# Fitting a minibinder to a bacterial dehydratase

How can a small helical protein cover a surface that is partly oily and partly charged? The site on this target, a putative bacterial pterin-4-alpha-carbinolamine dehydratase, combines a helix bearing hydrophobic and acidic side chains, a strand edge and loops containing histidines.

Target sequence: MTEVLTPPQLEDALKQLPGWSIDDNKLTRTWRFADFKQAFAFLTRVADAAEQQGHHPEIYNVYATVRIQLSTHDADDRITDKDTALATAIQKLS

Starting binder, 66 residues: GERELLVRQMLKDAKTFKDGVKFAEELYLAAMEALKEEGEDDAEVLDSVTKDANKLIEVAGRRSKQ

Predicted complex (target, then binder):
Amino acid sequence: MTEVLTPPQLEDALKQLPGWSIDDNKLTRTWRFADFKQAFAFLTRVADAAEQQGHHPEIYNVYATVRIQLSTHDADDRITDKDTALATAIQKLS
Amino acid sequence: GERELLVRQMLKDAKTFKDGVKFAEELYLAAMEALKEEGEDDAEVLDSVTKDANKLIEVAGRRSKQ
């Protein structure tokens, strides 16, 4: 079941997610790749992980820069264990 | 214009989040090819394509939640 993270739980999760932070009340990270092809190879892998977990990110891409934000719509756009699970999978792809 | 119609069709065709990412890449590739013919530094064209590509990913992501 989906569980909304308490502030202490979120703080603990962030310690295990280097490069991720909270921005706009969402679990957020930005990557800068060497070129467009590397950025979209990464995004394709992110899409695979999202579909495998049944949970999707918000993605903003400009050329070789990718920003990913995670929150759970069905939990009133709060951060849940689905968000940290997907962030964990995504950080293994870069 | 031609890109608006393509984006509208892509939005109709995207059924999964992966579709959105795939279509966004295709839109970018087409724009970059056109820019090579006219020059590489048309920031306004690239900004417009970026907005369309991000829209595709956003919409496809919402549909995947259903």
């Amino acid at each position: 079941m989906t569980e909304v993270l308490t502030p202490p739980q979120l703080e603990d999760a962030l310690k295990q997610l280097p490069g991720w932070s909270i921005d706009d009340n969402k679990l957020t990270r930005t990557w800068r790749f060497a070129d467009f092809k590397q950025a979209f190879a990464f995004l394709t892998r992110v899409a695979d992980a999202a579909e495998q977990q049944g949970h999707h990110p918000e993605i903003y891409n400009v050329y070789a820069t990718v920003r990913i934000q995670l929150s759970t719509h069905d939990a009133d756009d709060r951060i849940t264990d689905k968000d940290t699970a997907l962030a964990t999978a995504i950080q293994k792809l870069s | 214009g031609e890109r608006e119609l393509l984006v509208r069709q892509m939005l109709k065709d995207a059924k999964t989040f992966k579709d959105g990412v795939k279509f966004a890449e295709e839109l970018y590739l087409a724009a970059m090819e056109a820019l090579k013919e006219e020059g590489e530094d048309d920031a306004e064209v690239l900004d417009s394509v970026t907005k369309d590509a991000n829209k595709l990913i956003e919409v496809a992501g919402r549909r995947s939640k259903q």

All structures and effects here are computed rather than measured, with each outcome drawn from a comparison of predicted interfaces. Every mutant is made from the best design so far, called the reference, and judged against it. Residues belong to the binder unless marked as the target's.

## The histidine loop and the acidic patch

Is G61Y affinity-enhancing, affinity-reducing or neutral? It is predicted to be strongly enhancing. G61, in the binder's third helix, only grazes target H56, whereas tyrosine lies against target H56, P57 and E58. The ring probably fills space that glycine leaves empty. S64 also gains a hydrogen bond to target H56 and L-shaped contact changes reach the second helix, where Y28 meets target Y63 and K18 stops resting on target E51. This mutant becomes the reference.

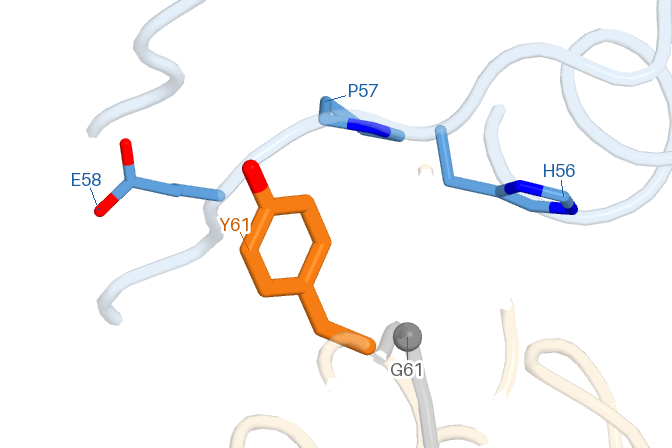
G61Y beside target H56, P57 and E58, with the old side chain gray, the new one orange and target residues blue. These views use one predicted model apiece and draw its polar contacts as dashes; some don't hold up in repeat predictions, and the text doesn't count them.

Does K18N+I57V favour binding or disfavour it? The prediction heavily disfavours it. In the second helix, K18 forms a salt bridge with target D48, which asparagine replaces with a hydrogen bond. In the third, the smaller V57 still touches target I59. The lost charge is a plausible cause, though the two substitutions are not separated.

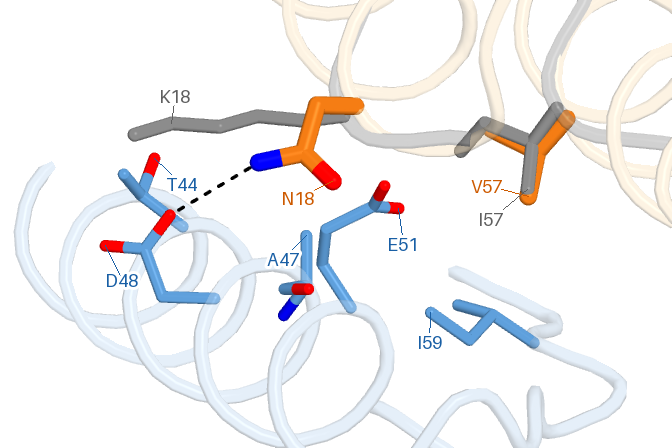
K18N+I57V with target A47, D48, E51 and I59.

Suppose Y61M is introduced: what happens to binding? It is expected to weaken greatly. Methionine keeps target H56 but loses target P57 and E58, and the S64 hydrogen bond disappears. A flexible chain apparently covers this patch less well than a flat ring.

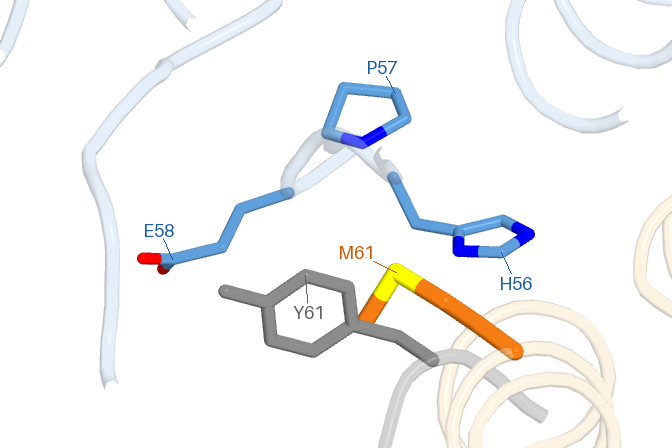
Y61M with target H56, P57 and E58.

How does K18R+E25A rate: does it help, hurt or do neither? It is predicted to hurt. Arginine preserves the salt bridge to target D48, and alanine, further along the second helix, still touches target F40. V21 loses its own contact with target F40, which may contribute, but neither substitution can be blamed alone.

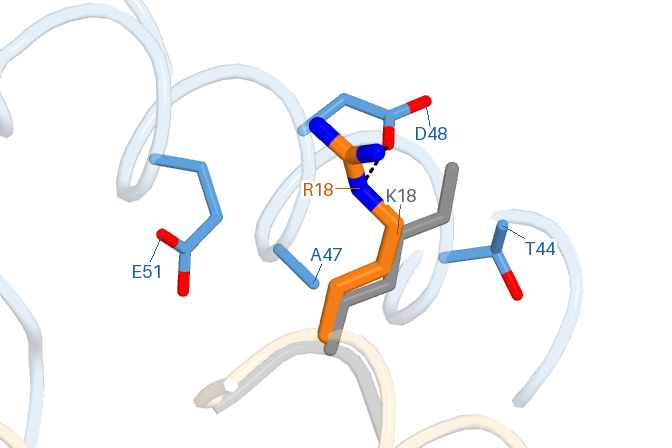
K18R with target A47, D48 and E51.

## The hydrophobic face

Is V21Y+L46W harmful or helpful? Very harmful, by prediction. In the reference, V21 sits against target F40, L43 and A47, while L46, in the third helix, meets target Y63. The mutant cannot be placed reliably on the target, so crowding by the larger rings is only a guess.

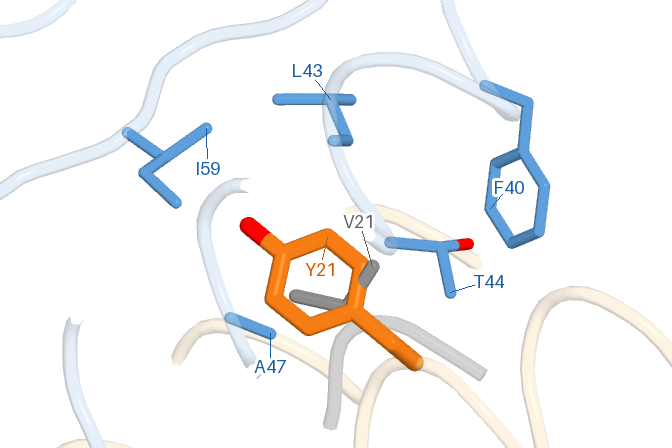
V21Y with target F40, L43 and A47.

Would Y28Q+Y61A be classed as enhancing, reducing or neutral? It sharply reduces predicted affinity. Y28, in the second helix, contacts target F36, F40 and Y63, and Y61 covers the patch around target H56. With both rings gone, no dependable binding arrangement emerges, perhaps because two separate patches lose their packing.

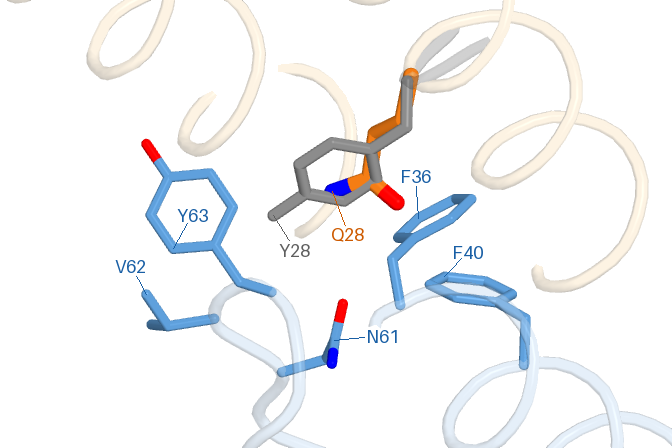
Y28Q overlaid on the reference pose, with target F36, F40 and Y63.

Is binding favoured or disfavoured by V21S+M32L? It is strongly disfavoured in the calculation, which leaves the binder's position uncertain. Serine would put a hydroxyl against the oily surface that V21 covers, and leucine would reshape the contact M32 makes with target F36. Either could matter.

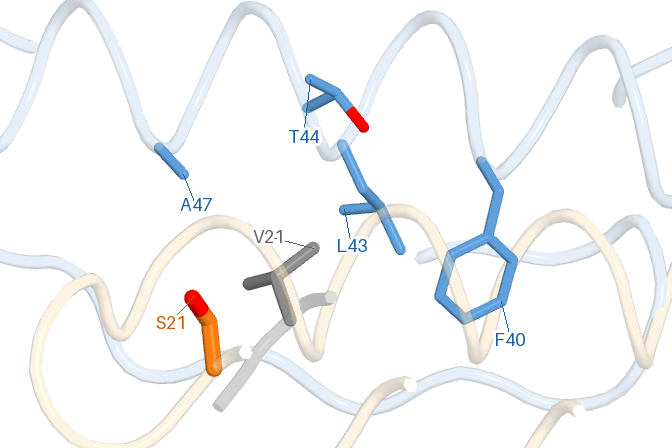
V21S overlaid on the reference pose, with target F40, L43 and A47.

If Y28Q+D47N is introduced, what becomes of binding? It is predicted to weaken severely, with no trustworthy complex to inspect. D47, in the third helix, only brushes target Y63, so suspicion falls on exchanging the Y28 ring for a polar amide among the target's aromatics. That remains an inference, since Y28Q is not tested alone.

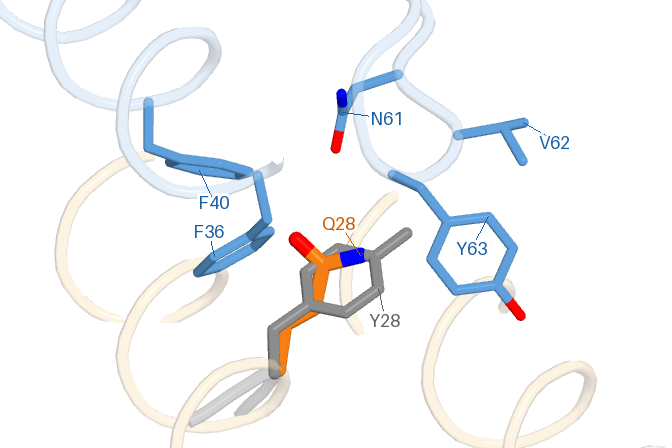
Y28Q overlaid on the reference pose, with target F36, F40, N61 and Y63.

## Around target H56 and P57

Does Y61F+K65R help, hurt or leave things unchanged? It hurts modelled binding. Phenylalanine retains the contacts with target H56, P57 and E58, and R65, in the binder's tail, reaches target H73 where lysine has no lasting partner. These contacts do not explain the decline.

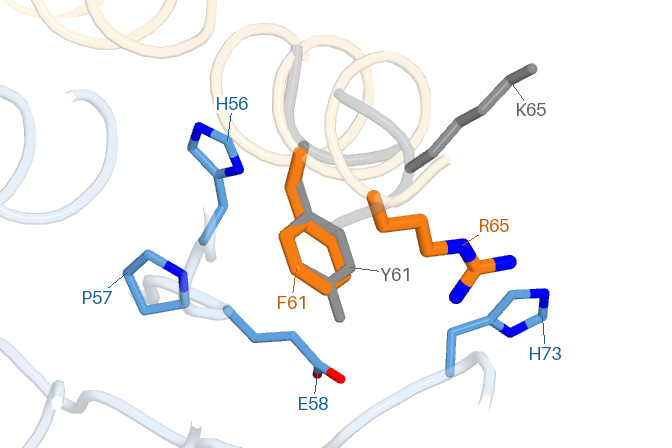
Y61F+K65R with target H56, P57, E58 and H73.

Is M32L+Y61L helpful or harmful? It appears very harmful in the prediction. L32 gives up target F36 and scarcely reaches target Y63, L61 loses target E58, and S64 parts from target H56. Both leucines are hydrophobic, so the shortfall seems to lie in reach and shape.

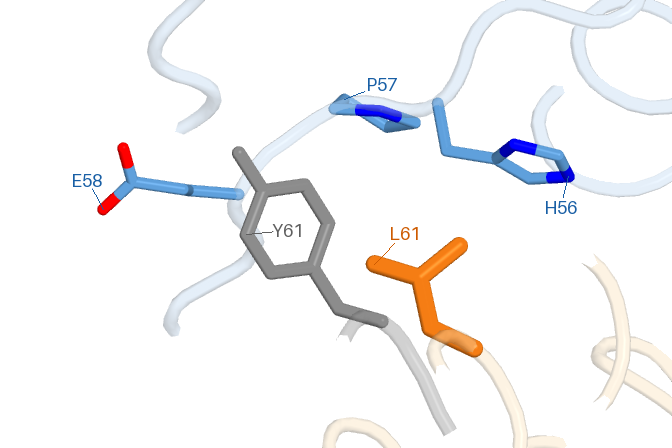
Y61L with target H56, P57 and E58.

Which describes F17I+E25M: affinity-enhancing, affinity-reducing or neutral? It is computed to be strongly reducing. F17, at the start of the second helix, nestles among target A47, A50, H56, P57 and I59. Isoleucine keeps only target A47 and H56, while M25 touches target F40 as glutamate does. An underfilled pocket is the likelier explanation.

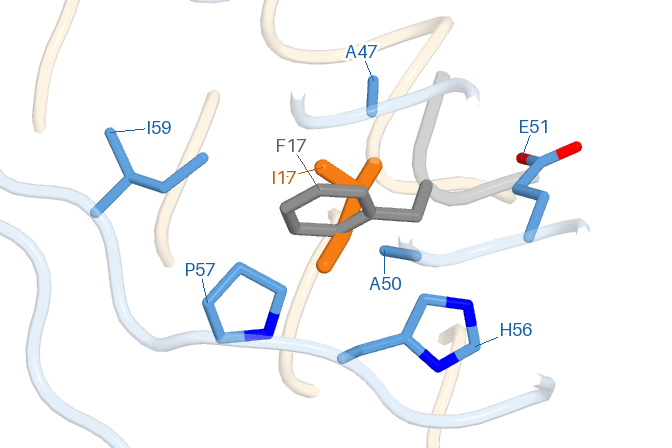
F17I with target A47, A50, H56, P57 and I59.

Does F17W+Q66N favour or disfavour binding? It greatly disfavours predicted binding. Tryptophan keeps the pocket's packing, adds target V46 and hydrogen-bonds to the backbone of target P57, but a backbone hydrogen bond with target E51 goes. At the binder's tip, N66 loses the hold Q66 has on target H56, T72 and H73. A loosened tail or a strained pocket could outweigh the additions.

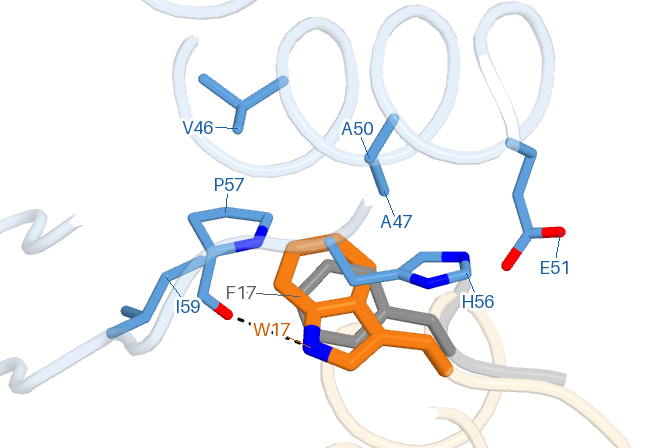
F17W with target V46, A47, H56, P57 and I59.

Suppose the binder carries S64T: how does binding respond? Little change is expected. Threonine, at the end of the third helix, still rests against target H56 but lacks serine's hydrogen bond, suggesting that this bond matters little by itself. The reference keeps S64.

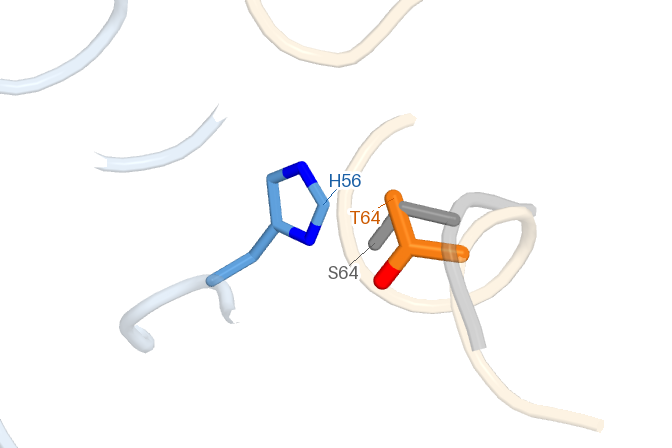
S64T with target H56.

## Along the target's helix

How should M32F+K65R be rated: a help, a hindrance or neutral? It is predicted to help. F32 keeps target F36 and adds target Y63, plausibly joining them in an aromatic cluster. R65 reaches target H73, and Q66 gains a backbone hydrogen bond with target D74. Either end of the interface could supply the gain, and both substitutions enter the reference.

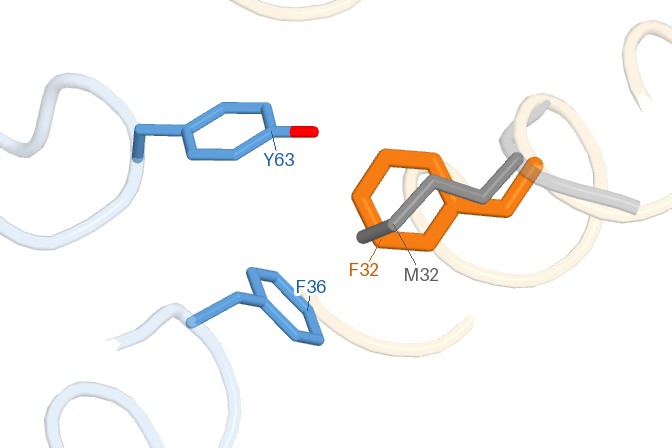
M32F with target F36 and Y63.

Is V21D+F32I harmful or helpful? Severely harmful, according to the prediction, which finds no reliable placement. Aspartate would bury a charge against target F40 and L43, usually a costly move, and isoleucine removes the ring that touches target F36 and Y63.

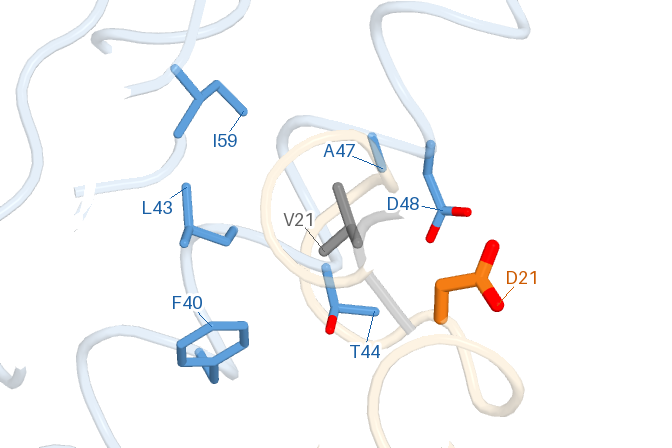
V21D overlaid on the reference pose, with target F40, L43 and A47.

Does V21I+Y28L count as enhancing, reducing or neutral? It enhances predicted affinity. I21 contacts target F40 and L43, though no longer target A47. L28 keeps target F36 and F40 while giving up tyrosine's hydrogen bond to target N61. The contacts alone do not explain the gain, but a snugger hydrophobic fit might. Both substitutions are carried forward.

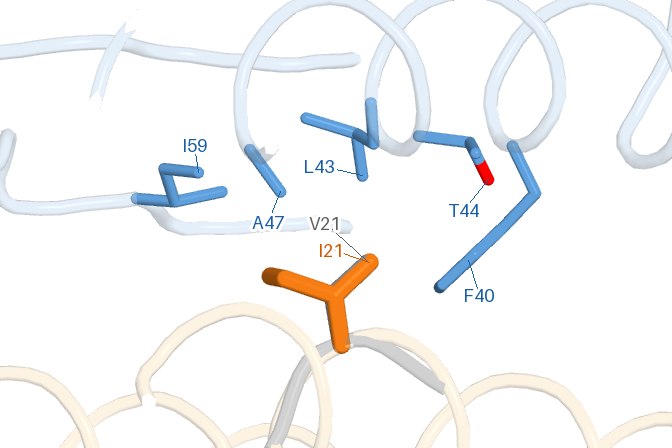
V21I with target F40, L43 and A47.

Does F17Y+K18Y work for binding or against it? It is computed to work strongly against it. Y17 hydrogen-bonds to the backbone of target P57 but loses target I59. Y18 lies along target T44, A47 and D48 without a salt bridge. A shifted ring and a missing charge may both contribute.

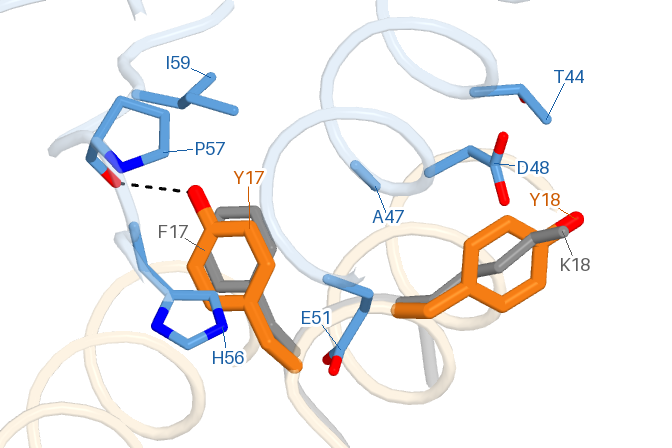
F17Y+K18Y with target A47, D48, P57 and I59.

What would happen to binding with K18L+F32I? It is expected to weaken greatly. The binder's placement becomes uncertain, so only the old contacts offer clues: leucine cannot pair with target D48 as lysine does, and isoleucine may not span target F36 and Y63.

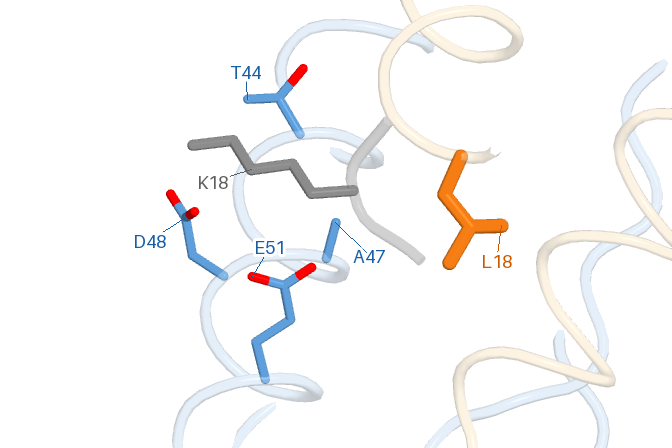
K18L overlaid on the reference pose, with target A47, D48 and E51.

Does K18E help, hurt or make no difference? It hurts predicted binding badly, leaving no credible bound arrangement. Glutamate removes the salt bridge and would set a negative charge beside target D48 and E51. As a lone substitution, it gives the clearest evidence that charge matters here.

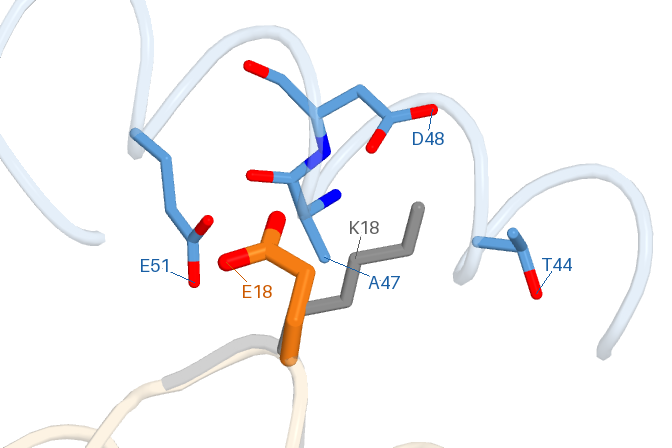
K18E overlaid on the reference pose, with target D48 and E51.

## The whole interface

The best design carries V21I+Y28L+M32F+G61Y+K65R. Its interface is confidently modelled, and it is predicted to bind far better than the starting design.

Final sequence: GERELLVRQMLKDAKTFKDGIKFAEELLLAAFEALKEEGEDDAEVLDSVTKDANKLIEVAYRRSRQ

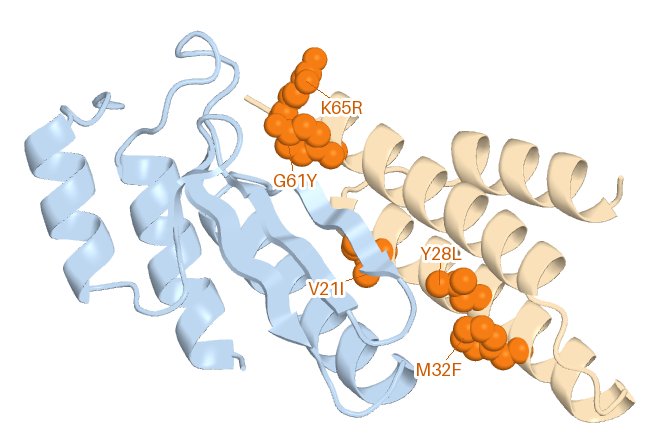
The final complex, with the target pale blue, the binder pale orange and side chains that differ from the start as orange spheres.

The predictions favour a hydrophobic stripe along the binder's second helix: phenylalanine at 17 in the pocket by target A47 and P57, isoleucine at 21 with leucine at 28 around target F40, and phenylalanine at 32 against target F36 and Y63. Beside that stripe, they favour lysine at 18 to pair with target D48. Tyrosine at 61, covering target H56, P57 and E58, is the only gain traced to a single substitution. Arginine at 65 reaches target H73, though its own contribution is unresolved.

The clearest things to avoid are a negative charge at 18 and loss of the ring at 61. With less certainty, because the evidence comes from paired substitutions, the predictions also disfavour replacing F17, uncharged residues at 18, polar or bulky aromatic residues at 21, glutamine at 28, and leucine or isoleucine at 32.